# An antibody Fv against a cyclic nucleotide-binding domain

The most distinctive residue of this site is an arginine set among acidic neighbors in a loop, with helices and strands nearby. The target is a cyclic nucleotide-binding domain-containing protein from Desulfobulbaceae bacterium A2. All complexes here were modeled, and all binding outcomes were predicted from them rather than measured.

Target: MTPAEVLPFLSAAELVTLSPYLSERSLAPGELFFREGERDELVAFVLSGRLAVRKPTEFPGRWQTIALLDAGAVVGERGVLDHGQHGSTVVALEETRLLLLAHDGFVQLTHGAPGIAIAILRHLLSVTSLRLQKTSQRLSLVL

Starting Fv: VH: QVKLVQSGAEVKKPGASVKVSCKASGYTIIFSRIAWVRQAPGQGLEWIGEIKPWRGKTNYAQKFQGRATMTADTSTSTVYMELSSLRSEDTAVYYCARIDRYRRYIDVWGQGTTVTVSS VL: DIQMTQSPSSLSASVGDRVTITCQASQDINKNLNWYQQKPGKAPKLLIYYASRLQSGVPSRFSGSGSGTDYTFTISSLQPEDIATYYCQQDFYYTSTFGGGTKVEIK

Co-folded model of the target and the binder:
Amino acid sequence: MTPAEVLPFLSAAELVTLSPYLSERSLAPGELFFREGERDELVAFVLSGRLAVRKPTEFPGRWQTIALLDAGAVVGERGVLDHGQHGSTVVALEETRLLLLAHDGFVQLTHGAPGIAIAILRHLLSVTSLRLQKTSQRLSLVL
Amino acid sequence: QVKLVQSGAEVKKPGASVKVSCKASGYTIIFSRIAWVRQAPGQGLEWIGEIKPWRGKTNYAQKFQGRATMTADTSTSTVYMELSSLRSEDTAVYYCARIDRYRRYIDVWGQGTTVTVSS
Amino acid sequence: DIQMTQSPSSLSASVGDRVTITCQASQDINKNLNWYQQKPGKAPKLLIYYASRLQSGVPSRFSGSGSGTDYTFTISSLQPEDIATYYCQQDFYYTSTFGGGTKVEIK
């Protein structure tokens, strides 16, 4: 996917304005994007490839995969917040390309292009709300 | 060109405080993380803390908690580091430095400010 | 705070020698490790970031490797201008830490 395809809520003009705040990163198969406990300061959009979201079990060295993320997915969405640590580990299952927005770049957008910043926040809220809804549905089936 | 320009050398007595300034030129400091790092004569580098100027958010190494205070004046593109209750072992060169947005390394260093603590 | 143990504290080598410096973190830092060169009277200069990524303009004789807790910095063929002190730094967490440094000299 292109940057325009992972940010479809932005106009072409808005994407040009946003472009200096974006950076690409490639991950090899098995490479970690981030580890649980690592500082949480980057939002990523998956351009291509596949990520696994993993949490450690109560047994040392054991992992549980809790989500798979394909092209178009968002990971690290809390990176727009002031601080935090990652609550999970994210690993590339295949060669993966990410489009990154750093917290500090997002702050700069709120001062220079607040309309774009609001659009990004609305998108991240929509993604987070959908994930919460799906998680709540799964929980209701077990309770 | 990104440049970090620090205030001049300071001589202080034990128990005093020192406030070192760091001004960014050619860059808007409000959108950067600024680290402070010191180096005592003949010694290694020691990380003191960092500041996010836009909200004044700070993180200090445990050794400096309660003694170091970092602030920012976004209107003048200047950050400050104040170290209180000075002791002779605080004699060092104090650097401000810009932290990279994506990889967190330090990519720009100030020229350093020599602080001498003597009786 | 994460502790960084750097070794050796100093070394002496001939021009053209391979030089190796190690850093060990007190916990897994997931390649969030940088290497700096500092010459006397100067501010440090970044050489390597994210364990193995060479900074723009840095000669290819410098390299880094490692993962987890164990990291290595290598100069493949020591040059006279490489006389300096080298530092590792972790940036995994909000409180960063430097290693103790390695002073490199020519025999």
């Amino acid at each position: 996917m292109t940057p325009a395809e992972v940010l479809p809520f932005l106009s072409a003009a808005e994407l040009v304005t946003l472009s200096p705040y974006l950076s690409e990163r490639s991950l090899a198969p098995g490479e970690l994007f981030f580890r649980e406990g690592e500082r949480d300061e980057l939002v990523a959009f998956v351009l291509s490839g596949r990520l696994a979201v993993r949490k450690p079990t109560e047994f040392p060295g054991r992992w549980q995969t809790i989500a798979l993320l394909d092209a178009g997915a968002v990971v690290g969405e809390r990176g727009v917040l002031d601080h935090g640590q990652h609550g999970s580990t994210v690993v590339a299952l295949e060669e993966t390309r990410l489009l990154l927005l750093a917290h500090d770049g997002f702050v700069q957008l709120t001062h220079g292009a607040p309309g774009i910043a609001i659009a990004i926040l609305r998108h991240l809220l929509s993604v987070t709300s959908l994930r919460l809804q799906k998680t709540s549905q799964r929980l209701s089936l077990v309770l | 060109q990104v440049k970090l320009v620090q205030s001049g050398a300071e001589v202080k007595k034990p128990g005093a405080s020192v406030k070192v300034s760091c001004k960014a030129s050619g860059y808007t400091i409000i959108f950067s993380r600024i680290a402070w790092v010191r180096q005592a004569p003949g010694q290694g580098l020691e990380w003191i803390g960092e500041i996010k100027p836009w909200r004044g958010k700070t993180n200090y190494a445990q050794k400096f908690q309660g003694r170091a205070t970092m602030t920012a004046d976004t209107s003048t593109s200047t950050v400050y580091m104040e170290l209180s209750s000075l002791r002779s072992e605080d004699t060092a060169v104090y650097y401000c430095a810009r932290i990279d947005r994506y990889r967190r390394y330090i990519d720009v260093w100030g020229q350093g400010t020599t602080v001498t603590v003597s009786s | 705070d994460i502790q960084m143990t750097q070794s050796p504290s100093s070394l002496s080598a001939s021009v053209g020698d391979r030089v190796t410096i190690t850093c060990q973190a007190s916990q897994d830092i997931n390649k969030n490790l940088n290497w700096y060169q500092q010459k006397p009277g100067k501010a440090p200069k970044l050489l390597i970031y994210y364990a193995s990524r060479l900074q723009s303009g840095v000669p290819s004789r410098f390299s880094g490797s490692g993962s987890g807790t164990d990291y290595t910095f290598t100069i493949s063929s020591l040059q006279p201008e490489d006389i300096a002190t080298y530092y590792c730094q972790q940036d995994f967490y909000y409180t960063s830490t430097f290693g103790g440094g390695t002073k490199v000299e020519i025999k």

Binder residues carry H: or L: for the heavy or light chain, and target residues have no prefix, so that arginine is R39. Numbering is sequential along each chain.

## H:E50→L

The binder bearing H:E50→L was predicted to stick far worse than the starting design. This CDR-H2 glutamate had formed a salt bridge with R39, despite lying near the like-charged E41. The mutant could not be placed reliably, probably because leucine left R39 without its partner.

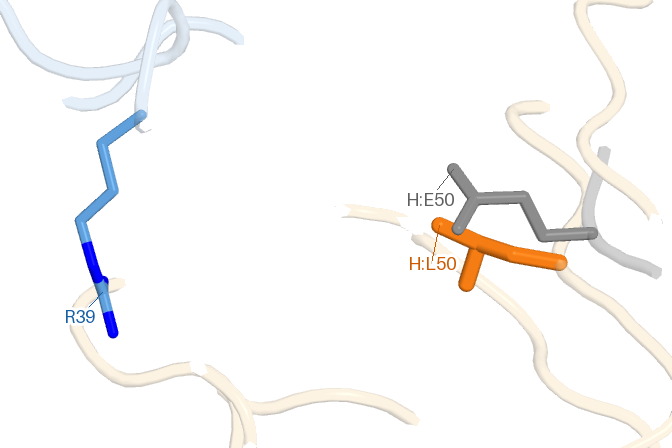
H:E50→L beside R39, with the old side chain gray, the new one orange and the target blue. Each close-up shows one of several predicted models, with close polar atoms joined by dashes; the text follows the consensus of the predictions, so the two can differ.

## H:R101→F

Next came H:R101→F, which hurt predicted binding badly. In CDR-H3, the arginine had lain along A102, D104 and G105 and hydrogen-bonded to Q108. Phenylalanine cannot make that bond, which may explain why no dependable complex emerged.

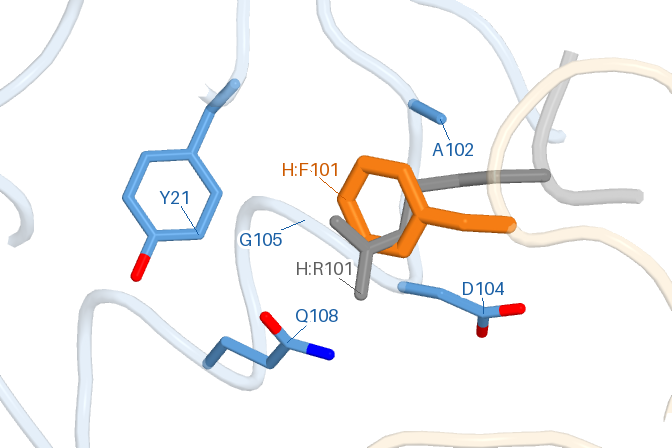
H:R101→F with Y21, A102, D104, G105 and Q108.

## L:N30→S

Computed affinity after L:N30→S fell steeply. The CDR-L1 asparagine had touched L32 and R35 and hydrogen-bonded to E38. The mutant's placement was uncertain; serine is also polar, but perhaps too short to do both jobs.

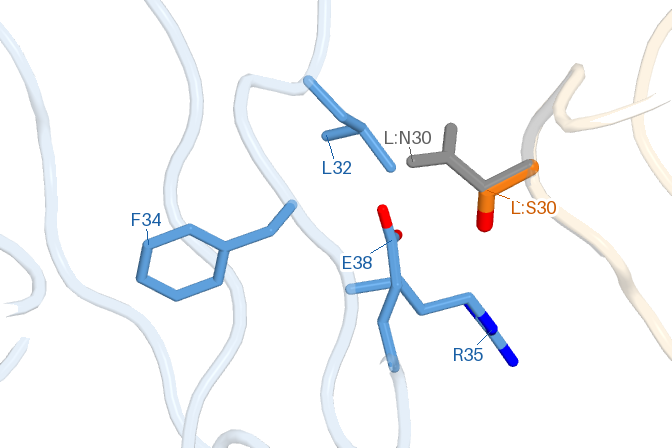
L:N30→S, overlaid on the earlier pose, with L32, F34, R35 and E38.

## L:Y93→W

The binder bearing L:Y93→W was expected to hold much more weakly than the start. This CDR-L3 tyrosine had only rested against Q85, so its contacts hardly explain the loss of a credible pose. The larger indole may have been difficult to accommodate.

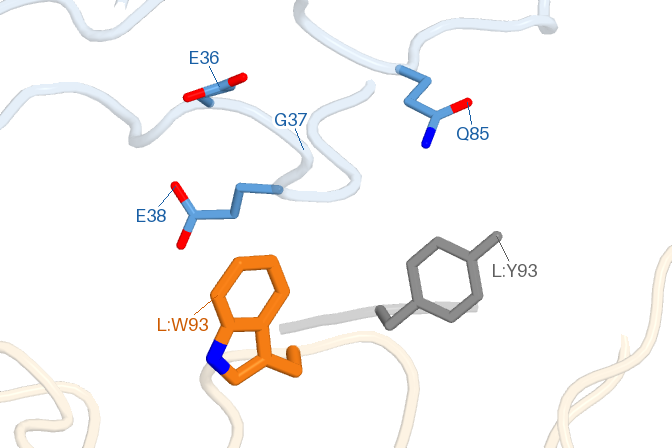
L:Y93→W near E36, G37, E38 and Q85.

## H:F31→V

Consider H:F31→V, which was very damaging to modeled binding. The CDR-H1 ring had covered V107, Q108 and H111 on a helix. Valine is hydrophobic but presumably too small to span that surface, and the mutant found no convincing orientation.

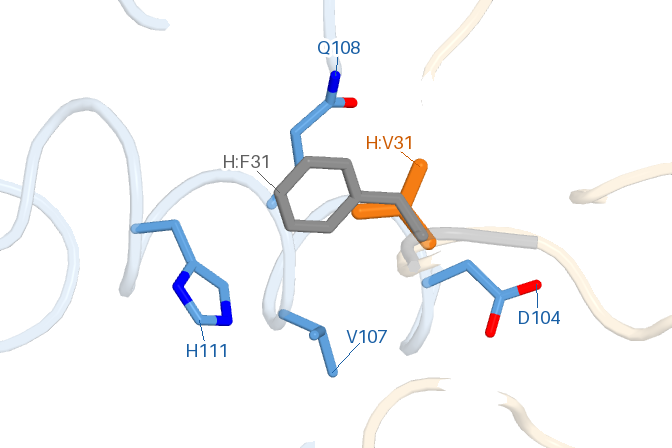
H:F31→V facing D104, V107, Q108 and H111.

## H:Y102→L/L:D28→N

Predicted affinity after H:Y102→L/L:D28→N dropped far below that of the start. The CDR-H3 tyrosine had sat against S23, L100 and A102, bonding to the Y21 backbone and, through its own backbone, to R25. In CDR-L1, the aspartate had paired with R35. Losing either the ring or the charge could account for the unreliable complex.

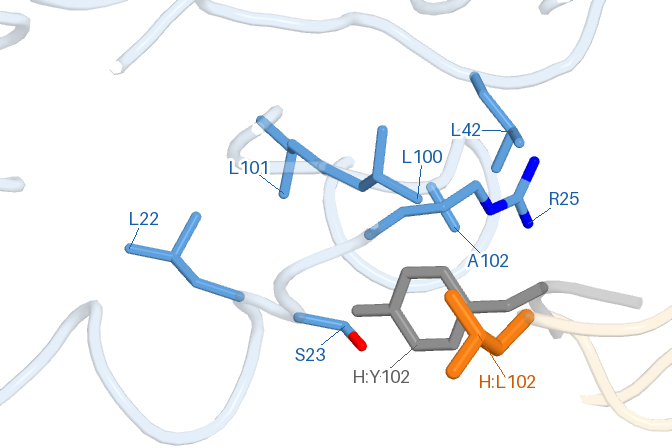
H:Y102→L, overlaid on the earlier pose, with L22, S23, R25, L42, L100, L101 and A102.

## H:Y102→F

The binder bearing H:Y102→F was predicted to stick better than the start, and became the best design so far. The hydrogen bond to Y21 went with the hydroxyl, but the ring kept its other contacts and added L22 and L101. The backbone bond to R25 survived, while H:R55 lost its salt bridge with D82. This largely nonpolar patch apparently valued a close-fitting ring above the hydroxyl. The following mutants carried H:F102.

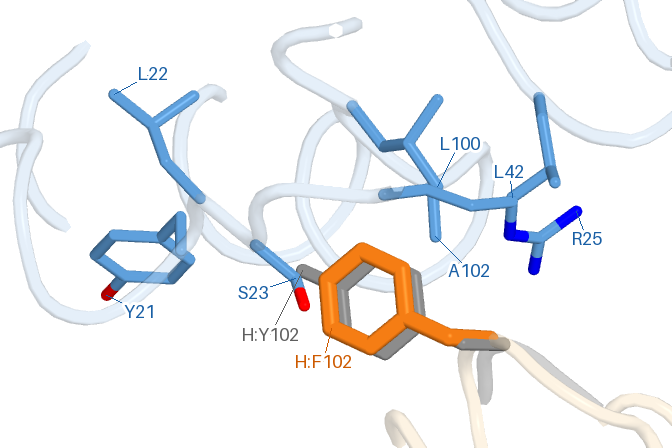
H:Y102→F among Y21, L22, S23, R25, L42, L100 and A102.

## L:Y93→E/L:Y94→Q

Then came L:Y93→E/L:Y94→Q, which severely weakened computed binding. L:Y93 had by now been hydrogen-bonding to Q85. L:Y94 had leaned on R39, E41 and G84 and bonded to the backbones of D40, H83 and G84. The mutant had no trustworthy pose. Removing that well-connected ring is a plausible cause, but so is adding negative charge near an acidic loop.

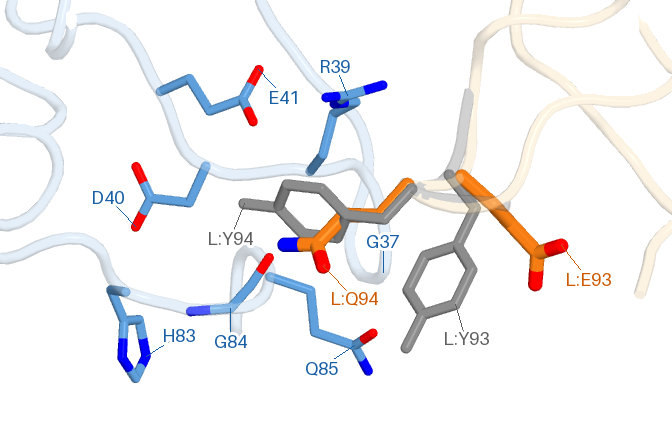
L:Y93→E/L:Y94→Q, overlaid on the earlier pose, with G37, R39, D40, E41, H83, G84 and Q85.

## H:F31→E/L:F92→T

Expected affinity after H:F31→E/L:F92→T decreased sharply against the best design so far. One ring left the V107 helix. The other, in CDR-L3, had lain over R35, G37 and E38, its backbone bonded to that of R39. Smaller, polar side chains probably covered these surfaces poorly, though the uncertain model could not apportion the loss.

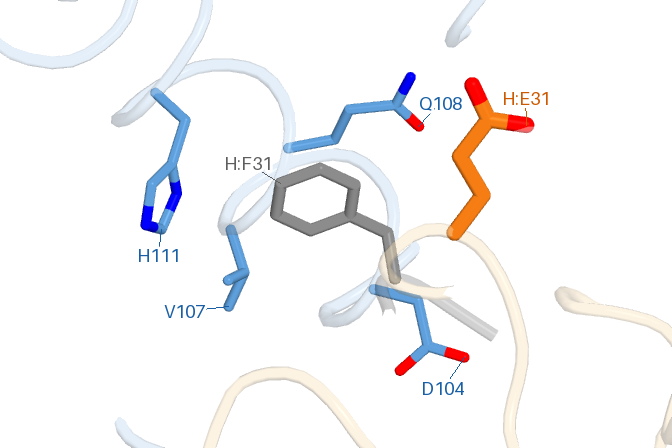
H:F31→E, overlaid on the earlier pose, with D104, V107, Q108 and H111.

## H:R104→E

The binder bearing H:R104→E was predicted to bind far less well. This CDR-H3 arginine had formed a salt bridge with E38 while lying against R39. Glutamate might seem a better neighbor for R39, but no stable placement was found, suggesting that the surrounding acids mattered more.

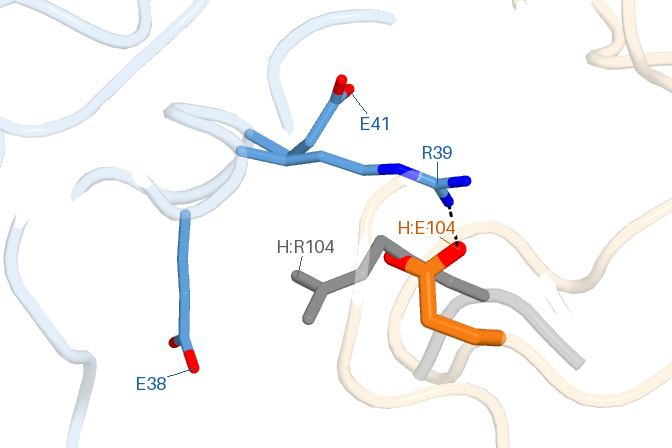
H:R104→E beside E38, R39 and E41.

## H:K52→S/L:F92→Y

Take H:K52→S/L:F92→Y, which hurt modeled binding. The CDR-H2 lysine had paired with D82, whereas serine merely grazed H83. The new tyrosine bonded to the E36 backbone and still touched E38, but lost R35, G37 and the backbone bond to R39. Elsewhere, H:I30 reached H111 and L:Y94 reached H83, while H:R33 stopped packing against D104. The gains apparently did not cover the losses, and either replacement could have been responsible.

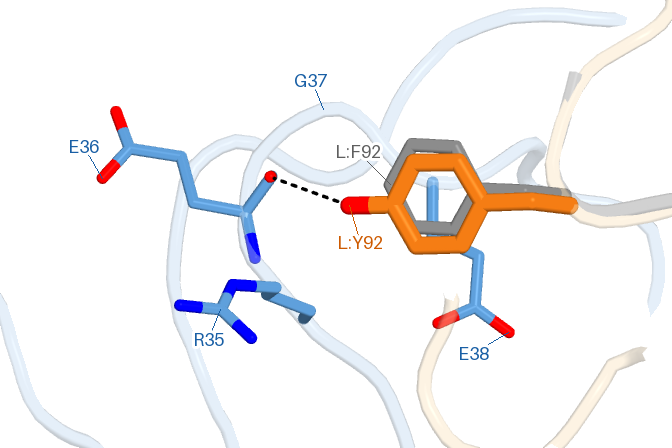
L:F92→Y with R35, E36, G37 and E38.

## H:R33→N

Computed affinity after H:R33→N fell a long way. From CDR-H1, the arginine had made salt bridges to both E41 in the loop and D104 on the helix. Asparagine only brushed D104. Linking those two acids probably takes both length and positive charge.

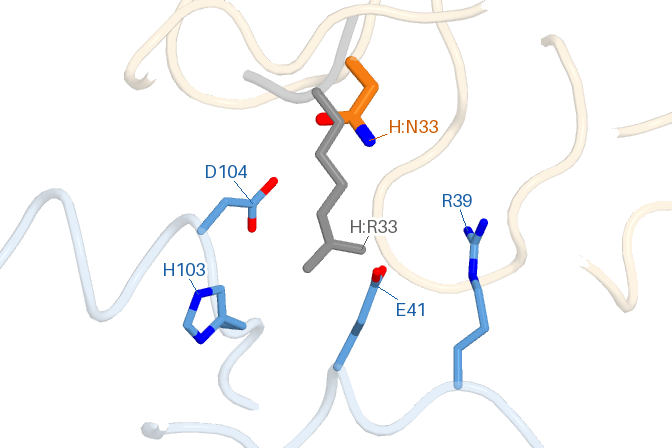
H:R33→N with R39, E41, H103 and D104.

## H:R55→H/H:R104→M

The binder bearing H:R55→H/H:R104→M was expected to stick worse than the best design so far. In CDR-H2, histidine turned a marginal contact with D82 into a hydrogen bond. Methionine lay against R39 and E41 but gave up the E38 salt bridge, and H:R33 again packed less against D104. The missing charge is the likelier cause, consistent with H:R104→E, although this pair did not isolate it.

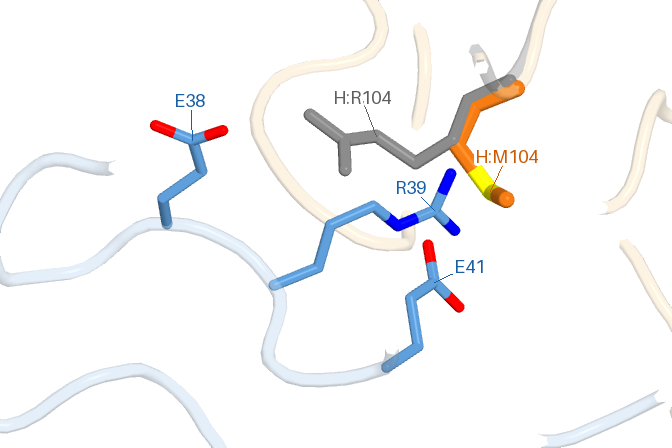
H:R104→M beside E38, R39 and E41.

## H:R101→L/L:F92→Y

Now for H:R101→L/L:F92→Y, which greatly reduced predicted binding. The pose shifted, and leucine touched L42 in place of the arginine's contacts from A102 to Q108. The tyrosine retained only E38. H:F31 moved from V107 and H111 toward Y21 and G105. Together with H:R101→F, this suggested that the arginine helped hold the Fv in register, though the tyrosine may have contributed.

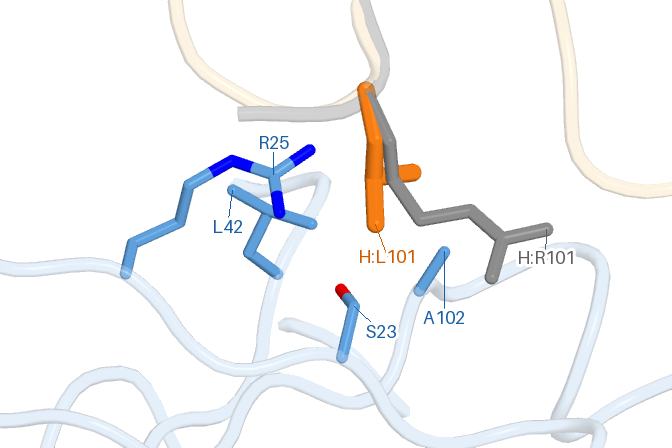
H:R101→L, with the old binder overlaid on the new pose, near S23, R25, L42 and A102.

## L:R53→K/L:Y93→Q

Modeled affinity after L:R53→K/L:Y93→Q increased, making this the best design so far, and both replacements were carried forward. The CDR-L2 arginine had scarcely reached E31, and lysine made no persistent contact. Glutamine gave up the tyrosine's hold on Q85 and only skimmed G37 and R39. These contacts do not explain the gain, and neither replacement can be credited alone.

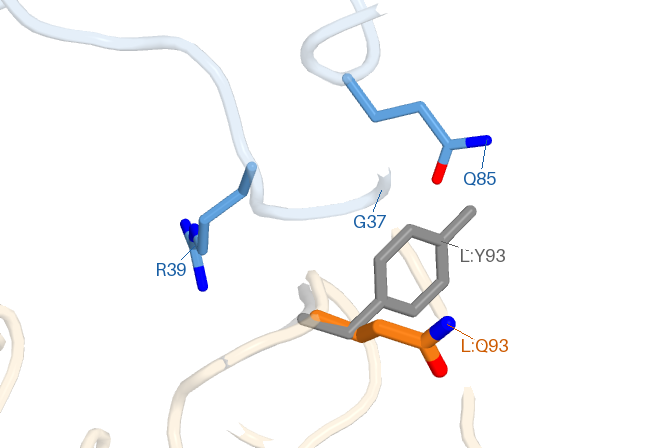
L:Y93→Q near G37, R39 and Q85.

## H:F31→M/L:Y50→D

The binder bearing H:F31→M/L:Y50→D was predicted to hold far worse than the best design so far. Methionine kept the ring's contacts with V107, Q108 and H111. In CDR-L2, the tyrosine had lightly touched E31 and L32, while aspartate made no lasting contact. L:D28 gained a backbone bond to R35, but the H:K52–E41 and H:K57–D82 salt bridges broke. A less snug fit on the helix or repulsion from E31 could each have contributed.

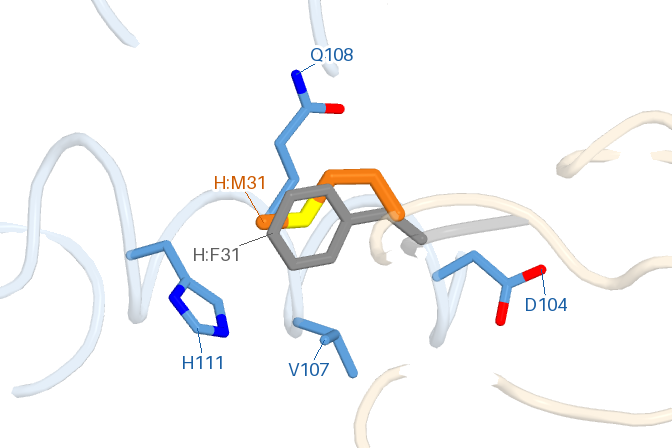
H:F31→M facing D104, V107, Q108 and H111.

## What the target wants

The overall best design carried H:Y102→F/L:R53→K/L:Y93→Q. It had a confidently modeled interface and was predicted to bind far better than the start.

Final Fv: VH: QVKLVQSGAEVKKPGASVKVSCKASGYTIIFSRIAWVRQAPGQGLEWIGEIKPWRGKTNYAQKFQGRATMTADTSTSTVYMELSSLRSEDTAVYYCARIDRFRRYIDVWGQGTTVTVSS VL: DIQMTQSPSSLSASVGDRVTITCQASQDINKNLNWYQQKPGKAPKLLIYYASKLQSGVPSRFSGSGSGTDYTFTISSLQPEDIATYYCQQDFQYTSTFGGGTKVEIK

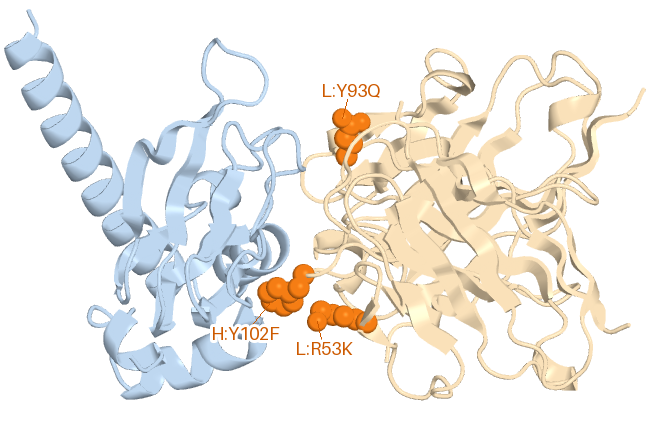
The final complex, with the target pale blue, the binder pale orange and the changed side chains as orange spheres.

The predictions favored matching the site's charges individually, with H:E50 for R39, H:R33 for E41 and D104, and H:R104 for E38. They also favored the reach and hydrogen bonding of H:R101 toward Q108 and L:N30 toward E38. H:K52 and L:D28 supplied further salt bridges, though both were replaced only in pairs.

Between these polar anchors, the models preferred rings: phenylalanine at H:102 against L22, L100 and L101, and at H:31 on the V107 helix. Less directly, they supported keeping L:F92 and L:Y94 along the loops. L:93 accepted glutamine alongside L:K53, but not tryptophan. The predictions argued against shortening the anchors, neutralizing or reversing their charges, and trading interface rings for small or polar side chains.